Student: The target is glutaredoxin from Thermodesulfobacteriota: MLNRHTLPPERVADARKESLAGEEAWKLLAGAREILVAKGKTYQVFDPRTDSKEAILAQALGRTGNLRAPTLRIGDRLLVGFSDSLYSQLVE

The starting nanobody, numbered sequentially along its chain, is: QVQLQESGGGSVQAGGSLTLSCAASGYTESILMTGWFRQAPGKENEGVAAIIFSNGKTTYADSVKGRFTISRDNAKDTVYLRMNSLKPEDTAIYYCASVGYDEDILDNYAYWGQGTQVTVSS

Co-folded model of the target and the binder:
């Protein structure tokens, strides 16, 4: 278990070290209070408690079925993929 | 492919100033943004400030606006966090992170420094 008191914000595995697909990716996504997914130059916001699993996975997984990189957890939010506008939200 | 090294942490009295540095090495031309994050004992991590490299846009957490300034050295692979008017509540381990290209996953990846302690005593 990652120790949030003494470690950097949670990281998600990469393809060489660890990759997440299918139900493993969903377990991570479903645990967040809010999921922000890069979409073009902007981002889309999901709530895993009210938005469908299918809708979230359609945006959060890449063409290979793996969770898009980078994926960061900041507090109880999860940021998936990269866009300038998404990464302007790091401080919220 | 990117390595980050923080420096500049330390102890100061409330009202004092510190400047943190985040020196990048490796494939630094791929870096898209750098941000500063902090984690105080018993608290969730939080974003402090970020700079987007494509357009120079900076953003700040409300708790540090007007007191902290993030900047990038144009000639260097270094991002700074100038922290003025420090308060005991700013005590934390501060981490820099950059998003840049990673050859192992053939995609963007978030790289983190190891952290630097900032302690503000009243």
């Amino acid at each position: 278990m990652l120790n949030r008191h003494t470690l950097p914000p949670e990281r998600v595995a990469d393809a060489r070290k660890e990759s997440l697909a299918g139900e493993e990716a969903w377990k991570l996504l479903a645990g967040a209070r809010e999921i922000l997914v890069a979409k073009g130059k902007t981002y889309q916001v999901f709530d895993p408690r009210t938005d469908s699993k299918e809708a979230i996975l359609a945006q959060a997984l890449g063409r290979t079925g793996n969770l898009r990189a980078p994926t960061l957890r900041i507090g109880d939010r999860l940021l998936v993929g990269f866009s300038d506008s998404l990464y302007s939200q790091l401080v919220e | 492919q990117v390595q980050l090294q923080e420096s500049g942490g330390g102890s100061v009295q409330a009202g004092g100033s510190l400047t943190l540095s985040c020196a990048a090495s490796g494939y630094t031309e791929s870096i898209l943004m750098t941000g500063w994050f902090r984690q105080a004992p018993g608290k969730e991590n939080e974003g402090v400030a970020a700079i987007i490299f494509s357009n120079g846009k900076t953003t700040y957490a409300d708790s540090v606006k007007g007191r902290f300034t993030i900047s990038r050295d144009n000639a260097k692979d270094t991002v700074y966090l100038r922290m003025n008017s420090l308060k005991p509540e700013d005590t934390a381990i501060y981490y820099c992170a950059s998003v840049g290209y990673d050859e192992d996953i053939l995609d963007n990846y978030a790289y983190w420094g190891q952290g630097t302690q900032v302690t503000v005593s009243s």

Tutor: Every structure and binding effect here is a prediction, and nothing has been measured.

Student: The first step is E103P+Y109E+A110L, all in the binder's CDR3. What happens?

Tutor: Predicted binding is essentially unchanged, so the starting design remains the template. Position 103 has no lasting contact either way. Y109 rests against the target's D14, whereas glutamate only grazes its R16 and P70. Leucine at 110 meets the target's L72, as alanine does, and the binder's framework F37 loses the target's P9.

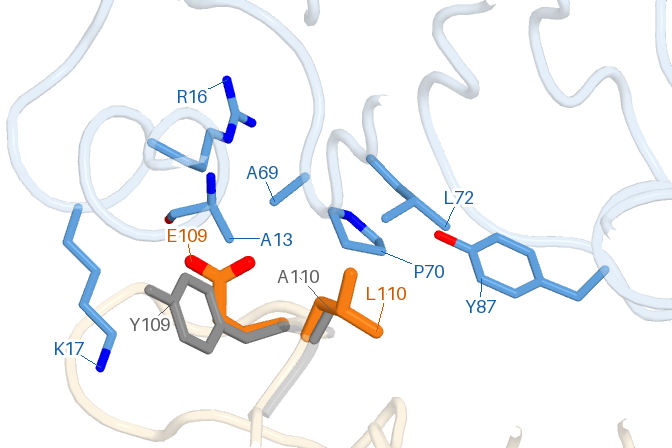
Y109E and A110L near the target's R16, P70 and L72, with old side chains gray, new ones orange and target residues blue. The close-ups each come from a single predicted structure, whose polar contacts are dashed; the text counts only contacts that most of the models share.

Student: What about L32F+S54T+Y109S, one swap in each CDR?

Tutor: That is predicted to impair binding, and the binder docks differently. Phenylalanine at 32 keeps leucine's contact with the target's F82. But threonine lacks S54's hydrogen bond to the target's D84, despite also having a hydroxyl, and serine at 109 trades the target's D14 for faint contact with K17 and A69.

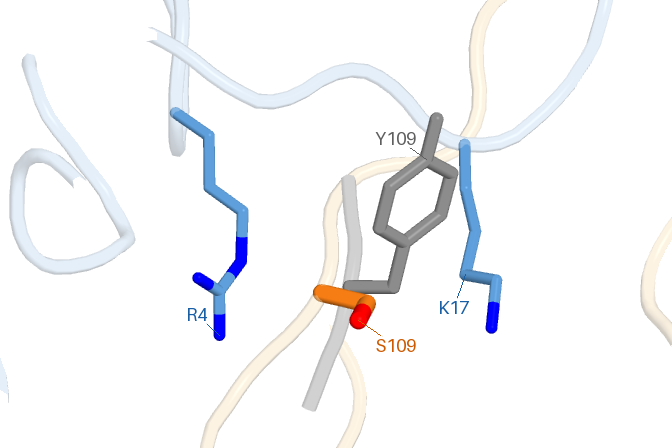
Y109S with the target's R4 and K17, the old binder overlaid on the new pose.

Student: And I105T+Y109E?

Tutor: It ranks lower. I105 lies against the target's A15, while the smaller, polar threonine finds no stable partner. E109 only brushes the target's A69. As the pose shifts, the binder's F37, Y95 and A110 lose the target's P9, P8 and L72, respectively, so the cost may lie partly away from the swaps.

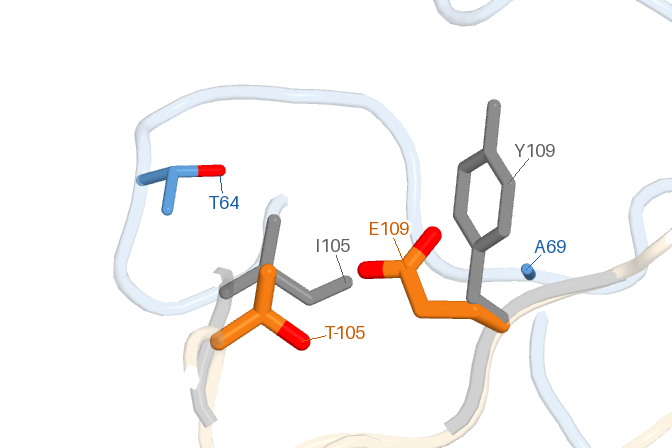
Y109E and I105T with the target's T64 and A69, the old binder overlaid on the new pose.

Student: How does M33L+S54K+N108F fare?

Tutor: It is far less likely to bind, by the model, and has no reliable placement from which to read new contacts. In the template, CDR1's M33 lies against the target's F82 and Y87, S54 bonds to its D84, and CDR3's N108 skims its A69, P70 and F82. Lysine could in principle pair with aspartate, but that does not rescue this combination.

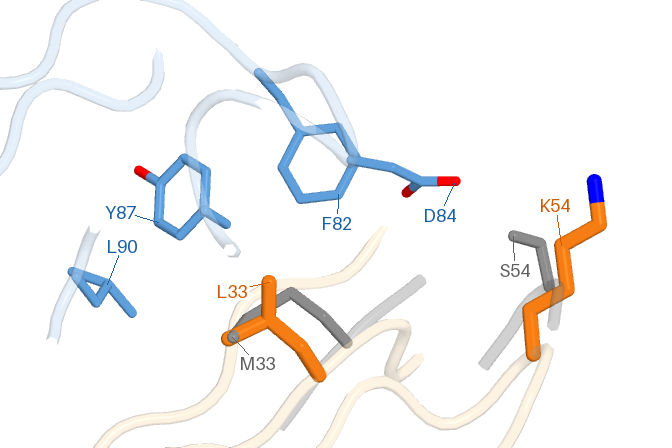
M33L and S54K beside the target's F82, D84, Y87 and L90.

Student: Next is K57F+I105T+Y109D.

Tutor: This is expected to reduce affinity. CDR2's K57 hardly reaches the target's S88, while phenylalanine meets its L90 and V91 in a different docking arrangement. Meanwhile T105 only grazes the target's R63 and D109 has no lasting partner. The new hydrophobic contact apparently cannot offset the other changes.

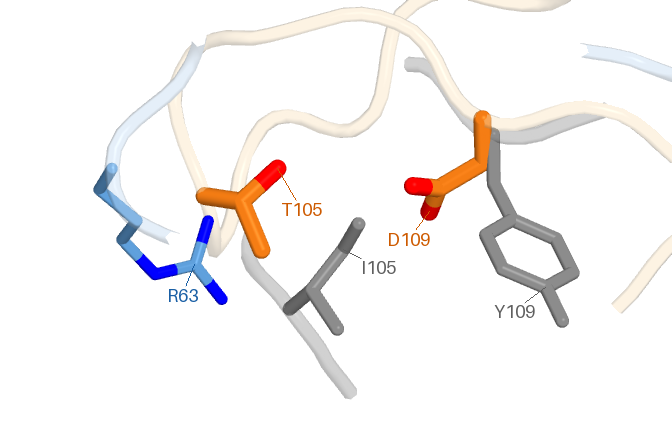
Y109D and I105T with the target's R63, the old binder overlaid on the new pose.

Student: What does L32G+N108T do?

Tutor: It is computed to be strongly unfavorable, and the binder's position becomes uncertain. Glycine removes the side chain that covers the target's F82 and may loosen CDR1. That seems a likelier cause than altering N108's light contacts, though the swaps are not separated.

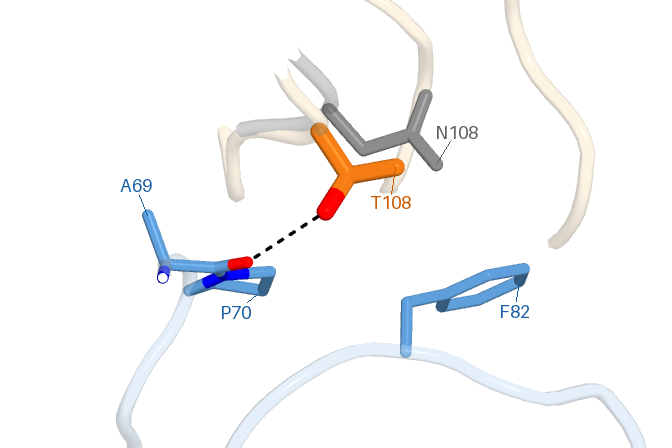
N108T beside the target's A69, P70 and F82.

Student: And L32T+A110G?

Tutor: It ranks far lower, again without a dependable complex. L32 meets the target's F82 and A110 its L72. Both swaps take away nonpolar surface, which plausibly leaves those hydrophobic residues poorly covered.

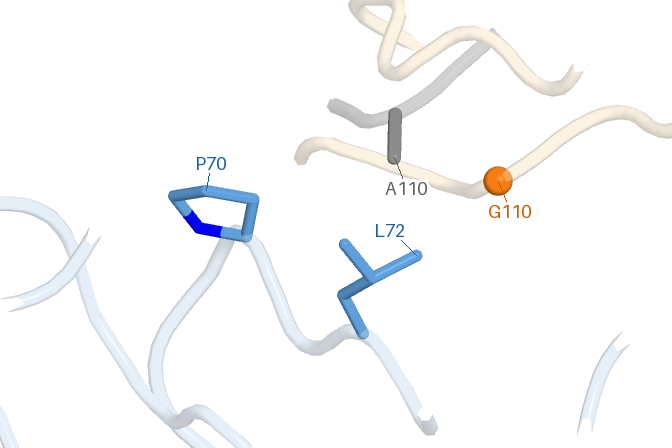
A110G beside the target's P70 and L72.

Student: What about D104R+D107E+A110K in CDR3?

Tutor: Predicted binding is severely impaired, and no pose is trustworthy. D104 sits against the target's R16, so arginine could bring like charges together. Lysine at 110 would put a charge beside the target's hydrophobic L72. D107 only skims the target's A69, so the effect of lengthening it is unclear.

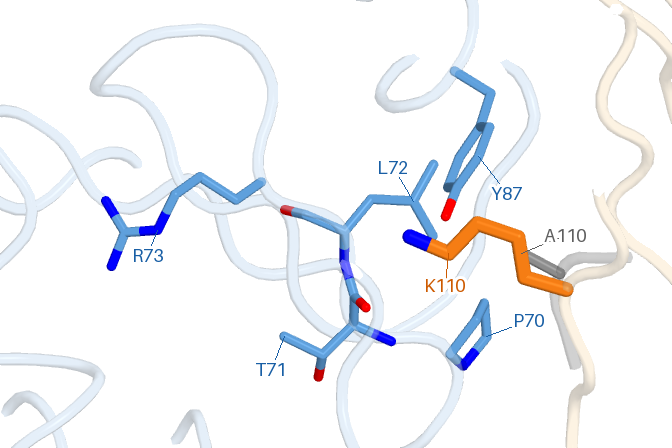
A110K near the target's P70, L72 and R73, the variant overlaid on the earlier pose.

Student: How about I52A+D107G?

Tutor: The model finds it much less likely to bind and cannot place it with confidence. CDR2's I52 lies against the target's helical D84 and Y87, and alanine may leave a gap there. Glycine at 107 has little contact to lose but could make CDR3 floppier.

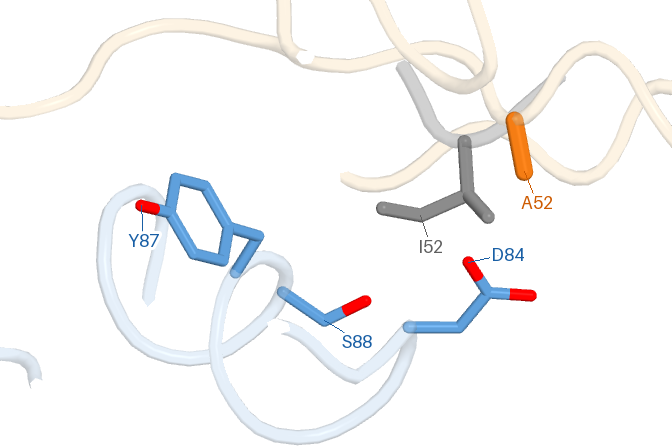
I52A beside the target's D84, Y87 and S88.

Student: What comes of M33I+V99L?

Tutor: Expected affinity falls sharply, with no convincing pose. M33 and CDR3's V99 share the target's F82 and Y87, and V99 also meets its P70. Both replacements are hydrophobic, so I infer that shape matters: isoleucine branches where methionine is slender, and leucine reaches farther than valine.

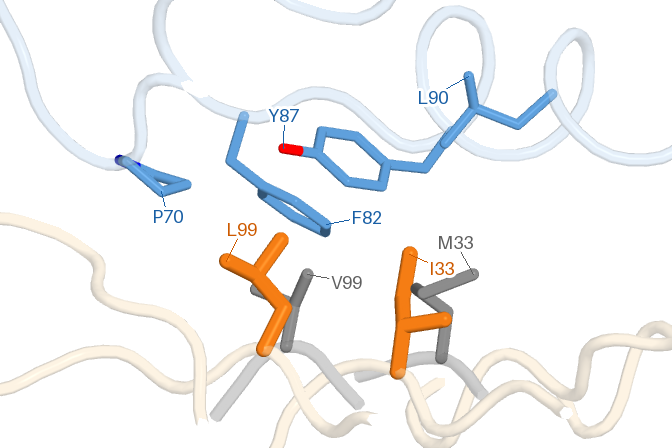
V99L and M33I among the target's P70, F82, Y87 and L90.

Student: Now T58I+Y109E+A110L.

Tutor: This is predicted to improve binding and becomes the template. CDR2's position 58 has no stable contact before or after. E109 leaves the target's D14 and skims its A69 and P70, while L110 keeps its L72. In a shifted pose, the binder's F37 trades the target's P9 for L72, and framework W112 gains the target's T6. Fuller cover of L72 may help. Yet the same two CDR3 swaps are neutral alongside E103P, so the contacts do not fully explain the gain.

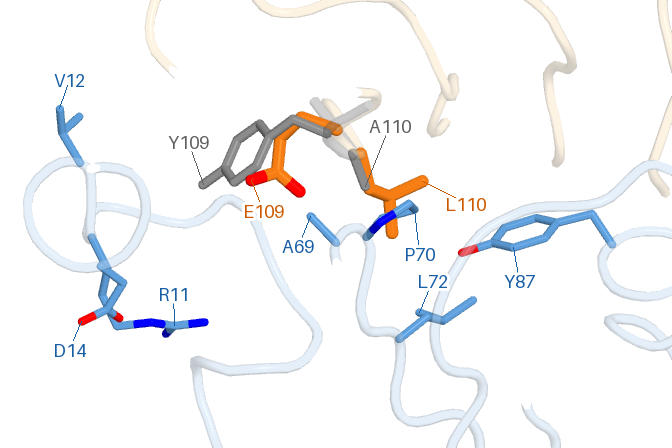
Y109E and A110L near the target's D14, A69, P70 and L72.

Student: On that template, what does N55R+L110M do?

Tutor: It ranks much lower. CDR2's position 55 only grazes the target's D84, even as arginine. Methionine at 110 gives up the target's L72 and just brushes its A69 and P70. The pose shifts, separating the binder's F37 from the target's I74 and L90, and framework E44 from the target's G75. Leucine may brace this region better than flexible methionine.

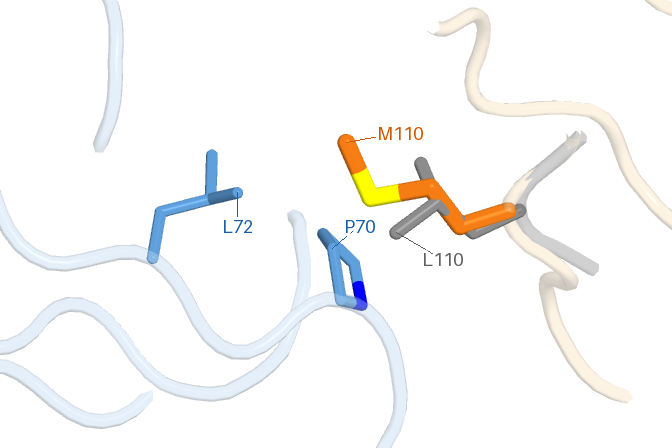
L110M with the target's P70 and L72, the old binder overlaid on the new pose.

Student: And E103P+I105T?

Tutor: The pair is expected to enhance affinity, and both swaps join the template. Position 103 still has no lasting contact, and 105 moves from grazing the target's A69 to grazing its R16. With the pose shifting, the binder's D107 gains a salt bridge to that R16, while W112 loses the target's T6. Proline may favor a helpful loop shape, but both swaps also occur in earlier steps that bring no gain, so context seems to matter.

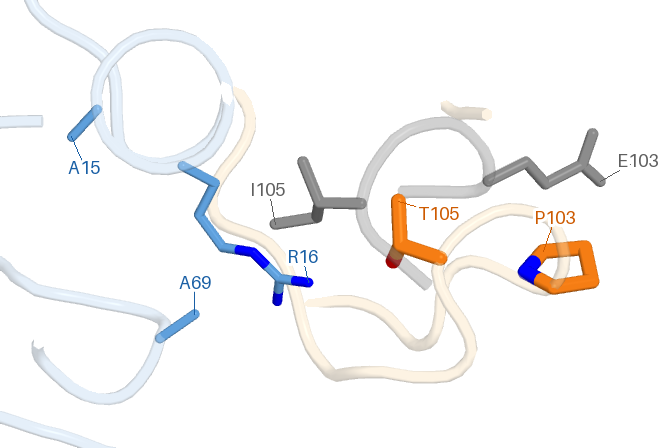
I105T and E103P near the target's A15, R16 and A69.

Student: What about V99F+D107N+N108S?

Tutor: That is computed to be highly unfavorable, leaving no credible pose. Phenylalanine may be too bulky for valine's place among the target's P70, F82 and Y87. Asparagine at 107 removes the charge that pairs with the target's R16, while serine at 108 replaces a residue making only slight contact.

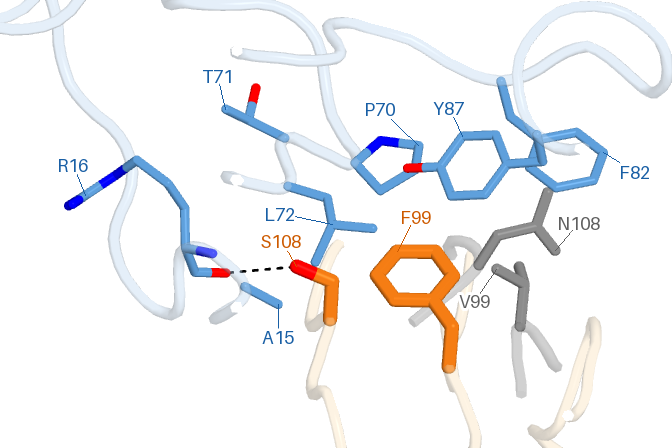
V99F and N108S near the target's P70, F82 and Y87.

Student: How does K57L+N108Y compare?

Tutor: It ranks about level, so the template stays. Leucine at 57 skims the target's S88 just as lysine does. Tyrosine at 108 turns light contact into real packing against the target's P70 and F82, but that brings the pair no predicted benefit.

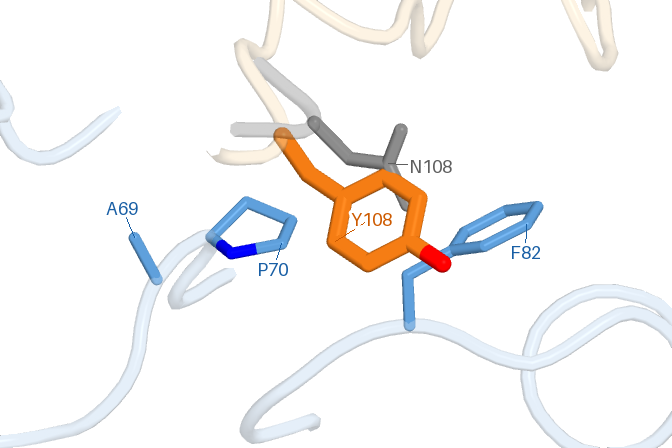
N108Y beside the target's A69, P70 and F82.

Student: Next is I52L+G100A.

Tutor: It is more likely to bind, by the model, and becomes the template. Leucine at 52 keeps the target's D84 but loses its Y87, and CDR3's position 100 has no stable contact either way. The contacts do not explain this gain. Alanine might steady the loop beside V99, or leucine might fit more comfortably.

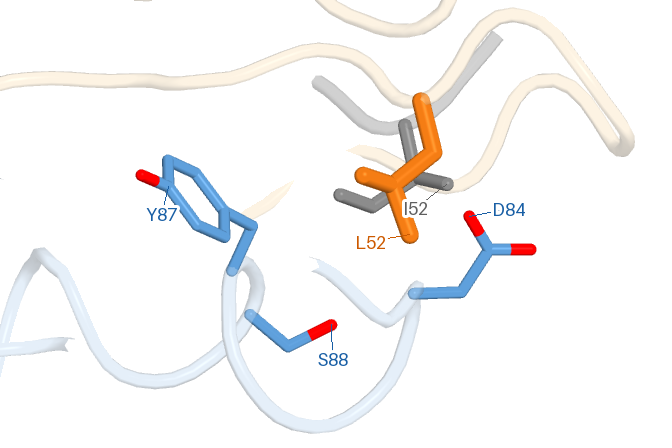
I52L beside the target's D84, Y87 and S88.

Student: And A50F+N108V?

Tutor: This is predicted to impair binding greatly. CDR2's A50 meets the target's L90, and phenylalanine adds its V91. Valine at 108 settles closer against the target's P70 and F82. However, framework N45 loses its hydrogen bonds to the target's G75 backbone, and the binder's T59 loses the target's S88. The added bulk may wedge the surfaces apart.

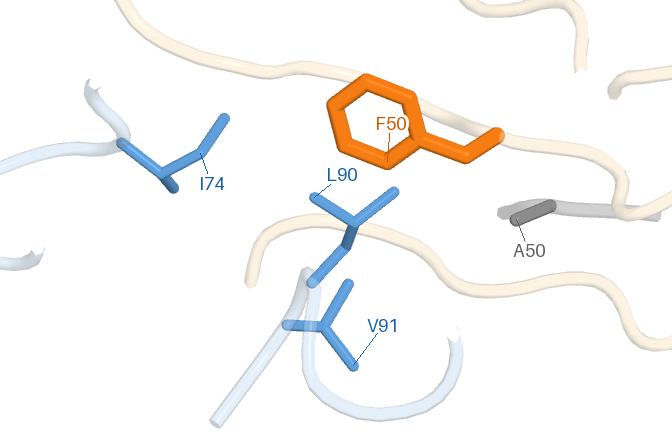
A50F beside the target's I74, L90 and V91.

Student: What does D107L+E109D give?

Tutor: A large drop in expected affinity, with a different docking arrangement. In the current template, D107 only skims the target's A69, whereas leucine meets its L28 and T71. Position 109 moves from brushing the target's K17, A69 and P70 to brushing its L72 and R73. Exposed leucine may draw CDR3 toward a less suitable site.

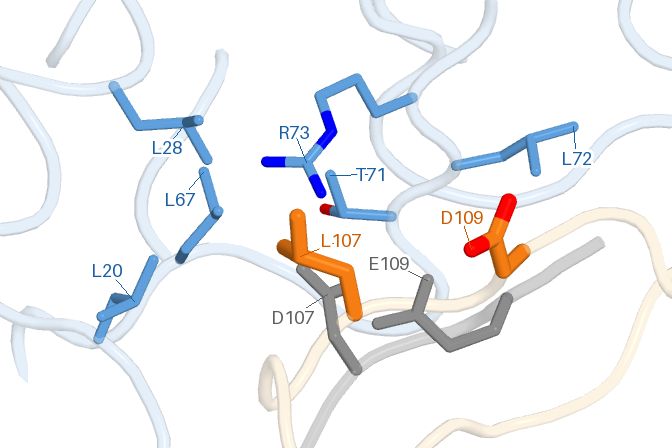
D107L and E109D near the target's L28, T71, L72 and R73, the old binder overlaid on the new pose.

Student: How about S54M+N108Y?

Tutor: It ranks far below the template. Methionine cannot keep S54's hydrogen bond to the target's D84, and Y108 only grazes the target's A69 and P70. The pose shifts, costing the binder's F37 the target's L72, and N45 its bonds to the target's R73 and G75 backbone. Since N108Y is tolerated with K57L on an earlier template, S54M is the likelier cause.

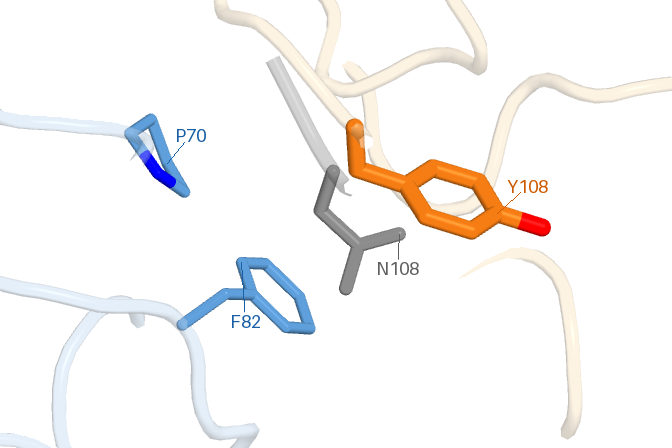
N108Y beside the target's P70 and F82.

Student: Which design is best overall?

Tutor: The one carrying I52L+T58I+G100A+E103P+I105T+Y109E+A110L, which ranks far above the start and has a confidently predicted interface: QVQLQESGGGSVQAGGSLTLSCAASGYTESILMTGWFRQAPGKENEGVAAILFSNGKITYADSVKGRFTISRDNAKDTVYLRMNSLKPEDTAIYYCASVAYDPDTLDNELYWGQGTQVTVSS

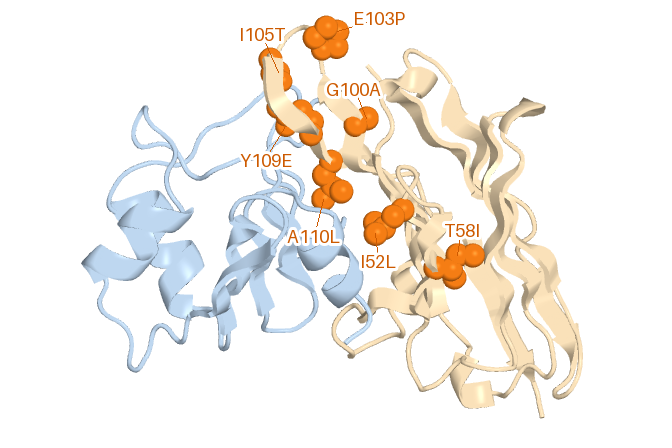
The final complex, with the target pale blue, the binder pale orange and side chains differing from the start as orange spheres.

Student: So what does this target want from a binder?

Tutor: The predictions favor closely fitted hydrophobic side chains: the binder's L32, M33 and V99 around the target's F82, with the latter two also on Y87; its L110, F37 and W112 around the target's L72; and small A50 against the target's L90.

They also favor polar anchors at the edges. The binder's S54 bonds to the target's D84, with leucine-sized support at 52, while its E44 and N45 bond to the target's backbone at R73, G75 and D76. Acidic residues at 104 and 107 persist in every template, although the salt bridge does not.

Because the swaps come in groups, the cautions are inferences. Avoid shrinking 32 or 52, enlarging 50 or 99, reshaping 33, replacing S54, or putting glycine, lysine or methionine at 110. Above all, the predictions favor keeping the existing fit over adding hydrophobic contacts that disturb it.